# Side-chain swaps in a minibinder against a UspA domain-containing protein

The starting design was a 78-residue, four-helix minibinder set against a UspA domain-containing protein from unclassified Nitrospirota.

Target sequence: MPQPEIVVVCIDPNTPIQKILDAAIDRTGPGAREIVLVSVTGGPGESVEMEELDHEALRNAARMDARLVLERAETHCRSRGVTPRLVVREGGPADEIVTLAAEVGASLVVVGSRGRKGVLKTLLGNVSAEVVERAPCSVLVVR

Starting design: SKEFKEKFLEIVALIKEVVAKMDKGLQEELLNKLLELNKKYPKAIPDLLAIMRVTAHRAGNKEGEDLTSEIFEEVASN

All structures and binding effects described here were inferred by computation rather than observed.

The binder rested mainly on its first and third helices. In helix 1, F4, K5, F8 and L9 covered target V48, M50, E52, L53 and L58, a largely hydrophobic patch. In helix 3, R53 formed a salt bridge with target D65 and a hydrogen bond with target N14, while A50, I51, V54 and H57 lay along the target from L58 to L68. From helix 4, F72 reached target N14.

## Step 1: A50K

Binder A50, in helix 3, sat against target D65. The prediction was that lysine may render the binder less potent than the starting design. No reliable bound arrangement emerged. Although lysine could in principle pair with aspartate, its long side chain probably lacked room here. Alanine stayed.

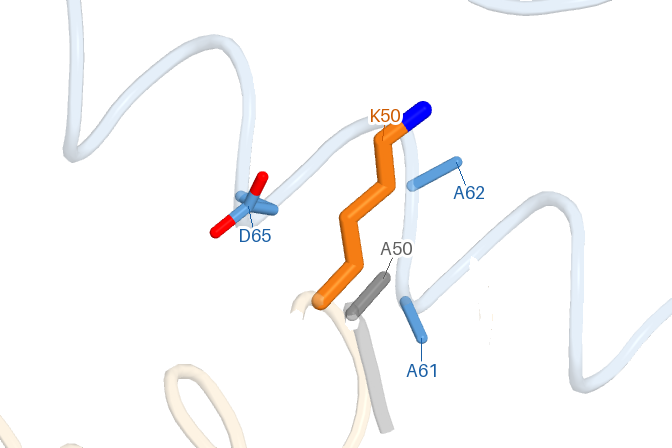
A50K beside target A61, A62 and D65, with the old side chain gray, the new one orange and target residues blue. Only one of the repeated predictions is pictured each time, with dashes for its possible hydrogen bonds; some don't hold up in repeat predictions, and the text doesn't count them.

## Step 2: S77A

Binder S77, in helix 4, had no lasting contact with the target. No effect on affinity was expected from S77A, and it was not kept. Alanine was equally detached, and a new hydrogen bond from binder R53 to the backbone of target P13 brought no evident benefit.

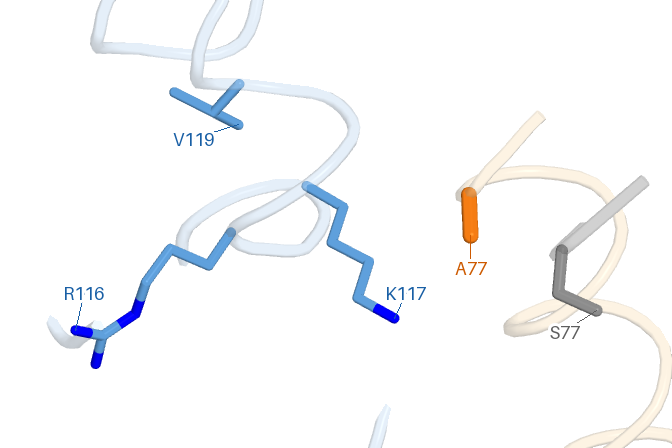
S77A with target R116, K117 and V119.

## Step 3: F8L

Binder F8 lay against target V48, L53 and L58. Against the best design so far, the F8L variant lost on predicted affinity and was dropped. The complex could not be modelled with confidence. Leucine is also hydrophobic, so the patch may need the larger, flatter surface of a ring.

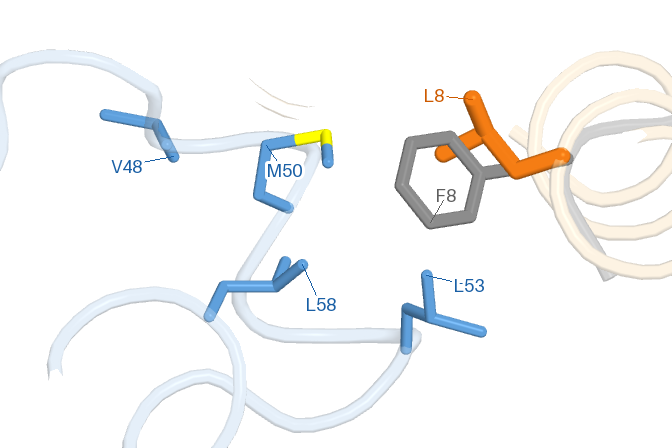
F8L with target V48, M50, L53 and L58.

## Step 4: F72Y

Binder F72 touched target N14. Following F72Y, computed affinity was maintained, so phenylalanine stayed. Tyrosine kept that contact, reached target R114 and L120, and hydrogen-bonded to the arginine. The cost of stripping water from these polar groups may have cancelled the gain.

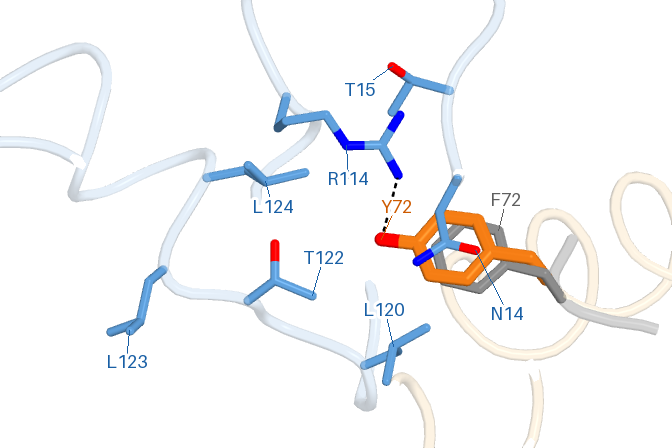
F72Y with target residues including N14, R114 and L120.

## Step 5: D47Y

Binder D47, in helix 3, only grazed target V48. Modelling suggested that D47Y may render the binder far more potent, and the variant became the best design so far.

Tyrosine nestled against target P44, M50, L58 and A62 and hydrogen-bonded to the backbone of target G42. Its ring probably filled a nonpolar hollow unsuited to a short, charged aspartate, with the hydroxyl securing the far end. The surrounding fit shifted too: binder F4 and K5 gained contact with target L53, while binder L9, I51 and V54 lost target L53, L58 and A61, respectively.

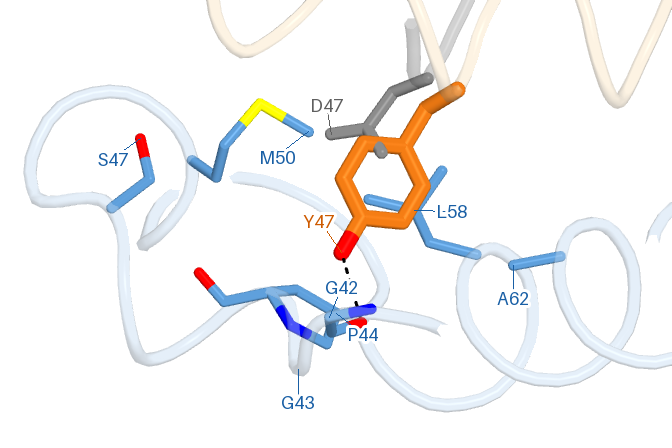
D47Y with target residues including G42, P44, M50, L58 and A62.

## Step 6: S69D

Binder S69, in helix 4, had no regular partner on the target. The expected effect of S69D on affinity was negligible, and serine remained. Aspartate merely brushed target P13, which offers no complementary charge.

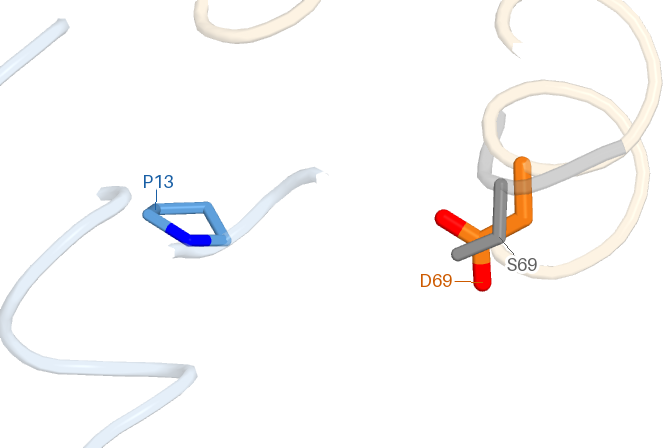
S69D with target P13.

## Step 7: Y41F and V54E

Binder Y41, in a loop, touched target E49, and binder V54 lay against target M64 and D65. Against the best design so far, the double variant lost heavily on predicted affinity and was discarded. It had no convincing placement on the target. A glutamate beside target D65 could cause charge repulsion, but the missing tyrosine hydroxyl may also have mattered.

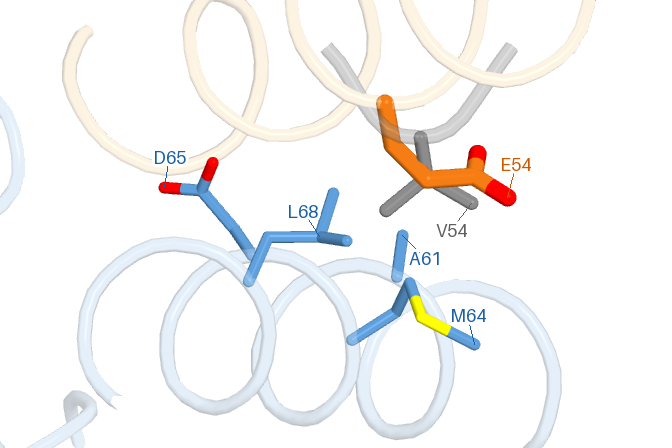
V54E with target A61, M64, D65 and L68.

## Step 8: K2I

Binder K2, early in helix 1, made glancing contact with target E52. Modelled affinity held steady following K2I, which was not adopted. Isoleucine made the same faint contact, suggesting that lysine's charge contributed little.

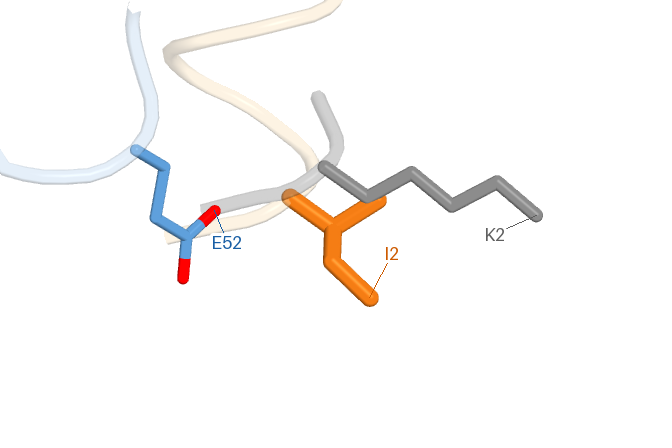
K2I with target E52.

## Step 9: S1K

Binder S1, at the N terminus, formed a backbone hydrogen bond with target E52. S1K was predicted to leave the binder about equally potent, and serine stayed. Lysine only skimmed that glutamate, so the lost bond was probably of little value.

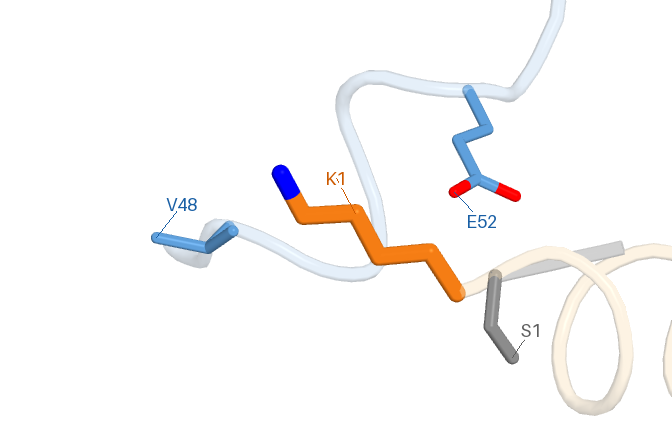
S1K with target V48 and E52.

## Step 10: K16N and L35I

Neither binder K16, in helix 1, nor L35, in helix 2, consistently touched the target. The computed effect of the pair on affinity was beneficial, and both swaps were carried forward. The new residues also lacked steady contacts, so the interface did not explain the gain, and neither swap could be credited alone.

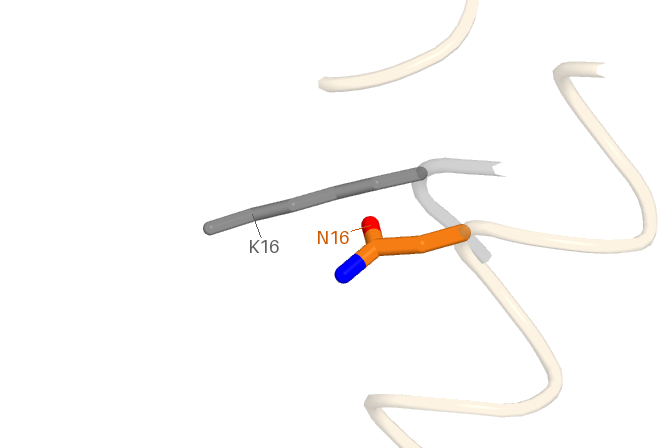
K16N, with no target residue near enough to be drawn.

## Step 11: F72A

Binder F72 still rested on target N14. Against the best design so far, the F72A variant won on predicted affinity and was kept. Alanine preserved the contact, and binder L49 now reached target N14 as well. Removing the ring may have let helix 3 settle closer to this target loop.

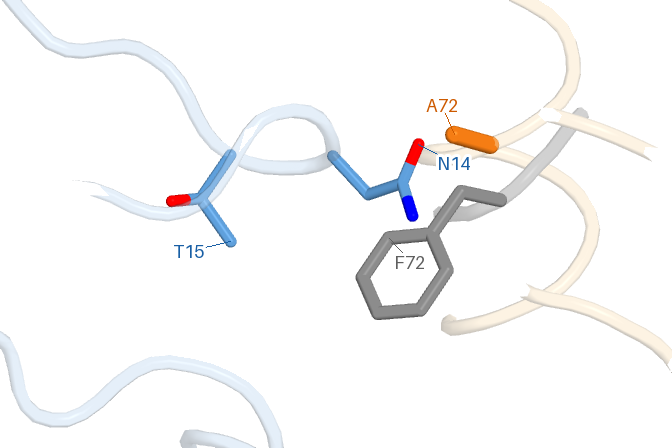
F72A with target N14 and T15.

## Step 12: A72Y

The binder's new A72 touched target N14. Following A72Y, predicted affinity decreased relative to the best design so far, and alanine stayed. Tyrosine met target N14 and hydrogen-bonded to target R114, and binder E73 reached target K117, but binder L49 lost target N14. Tyrosine had tied with phenylalanine in step 4, so both rings trailed alanine, apparently because a close fit mattered more than added contacts.

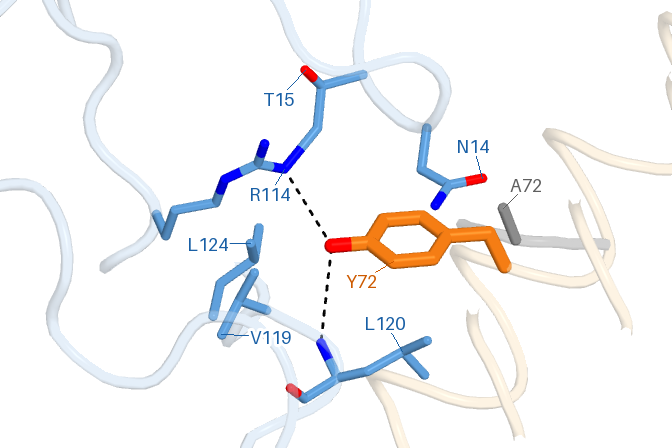
A72Y with target residues including N14, R114 and L120.

## Step 13: S1H

Binder S1 still made its backbone hydrogen bond with target E52. Calculation indicated that S1H may leave the binder equally potent, and it was set aside. Histidine lay against target V48 and E49, while binder K2 lost its own backbone bond to target E52, perhaps an even trade.

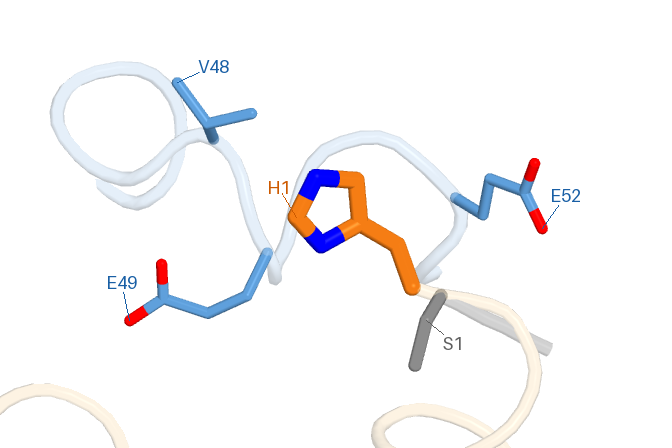
S1H with target V48, E49 and E52.

## Step 14: R53S

Binder R53 formed a salt bridge with target D65 and hydrogen bonds with target N14 and the backbone of target P13. The predicted effect of R53S on affinity was severely detrimental, so arginine remained. No dependable binding geometry was found. Serine, short and uncharged, presumably could not span the target's loop and helix as arginine had.

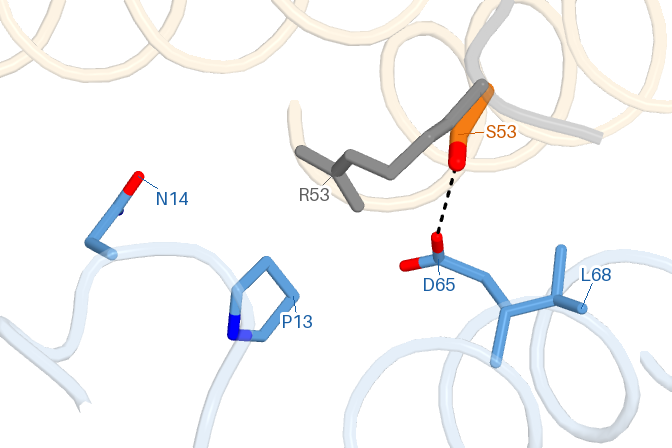
R53S with target P13, N14, D65 and L68.

## Step 15: Y47T and A50I

Binder Y47 occupied the hollow around target P44, M50, L58 and A62, and binder A50 faced target D65. The double variant lost by a wide margin to the best design so far on computed affinity and was dropped. Its position on the target was uncertain. Threonine may have left a gap and isoleucine may have crowded the aspartate, but their effects could not be separated.

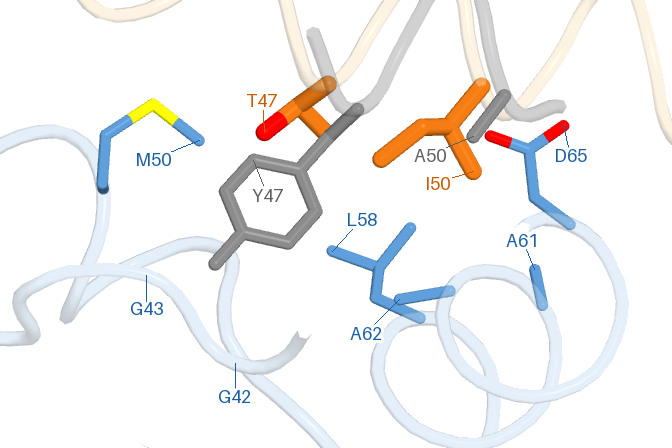
Y47T and A50I with target residues including G42, M50, L58 and D65.

## Step 16: F8Y and Y47T

Binder F8 touched target L53 and L58, while binder Y47 reached through its hollow to target G42. Following the two swaps, modelled affinity decreased sharply, and neither was kept.

Binder Y8 contacted target M50, L53 and L58. Binder T47 retained target M50 and L58 but lost P44, A62 and the bond to G42. Binder K2 and K5 also lost contacts with target E52. The shortened residue 47 was a plausible cause, given step 5, although the new hydroxyl at position 8 may have been unwelcome among nonpolar neighbours.

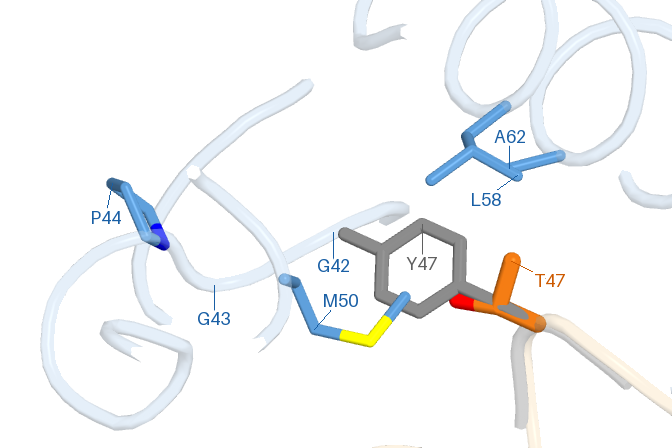
Y47T with target G42, G43, P44, M50, L58 and A62.

## Step 17: K2R

Binder K2 made a backbone hydrogen bond with target E52. K2R was expected to leave the binder about as potent as the best design so far, and lysine stayed. Arginine touched the glutamate only lightly. As with isoleucine, the side chain's identity seemed unimportant.

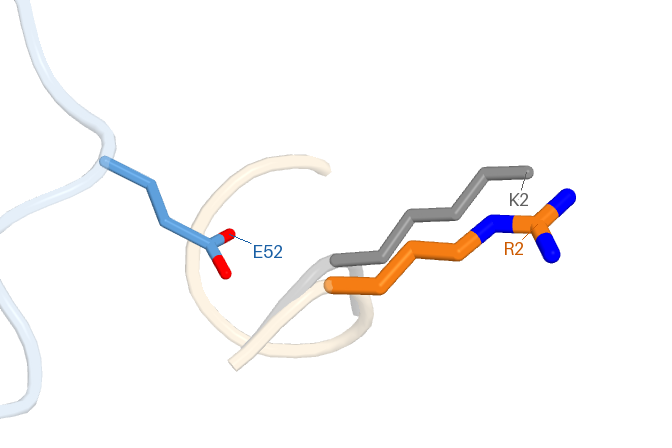
K2R with target E52.

## The final design: K16N, L35I, D47Y and F72A

The best design overall came from step 11. Its predicted binding was far better than that of the starting design, and its interface was modelled with confidence.

Final sequence: SKEFKEKFLEIVALINEVVAKMDKGLQEELLNKLIELNKKYPKAIPYLLAIMRVTAHRAGNKEGEDLTSEIAEEVASN

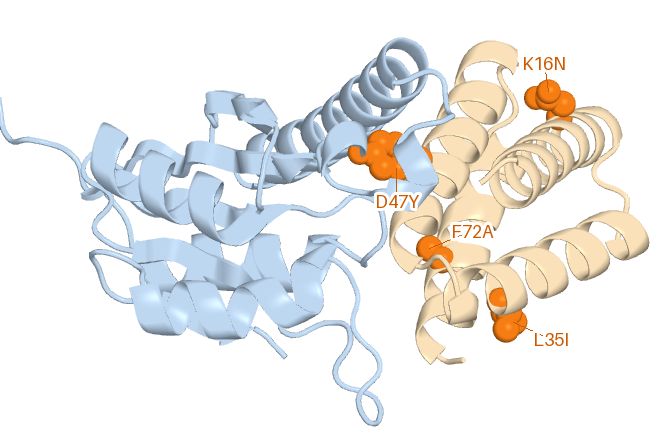
The final complex, with the target pale blue, the binder pale orange and the side chains changed by K16N, L35I, D47Y and F72A as orange spheres.

## What this target wants from a binder

The predictions favored an interface carried by binder helices 1 and 3. Position 47 did best with tyrosine, whose ring met nonpolar target residues while its hydroxyl could reach the backbone of target G42. Position 53 called for arginine, long and positive, to link target D65 with P13 and N14. At position 8, phenylalanine suited target L53 and L58.

Around these anchors, small residues were favored: alanine over lysine at binder position 50, and alanine over phenylalanine or tyrosine at 72. Binder N16 and I35 helped as a pair for reasons unknown, while the swaps at 1, 2, 69 and 77 made little difference.

The predictions argued against shrinking the anchors, adding bulk beside them and, less certainly, placing a negative charge at binder position 54, next to target D65.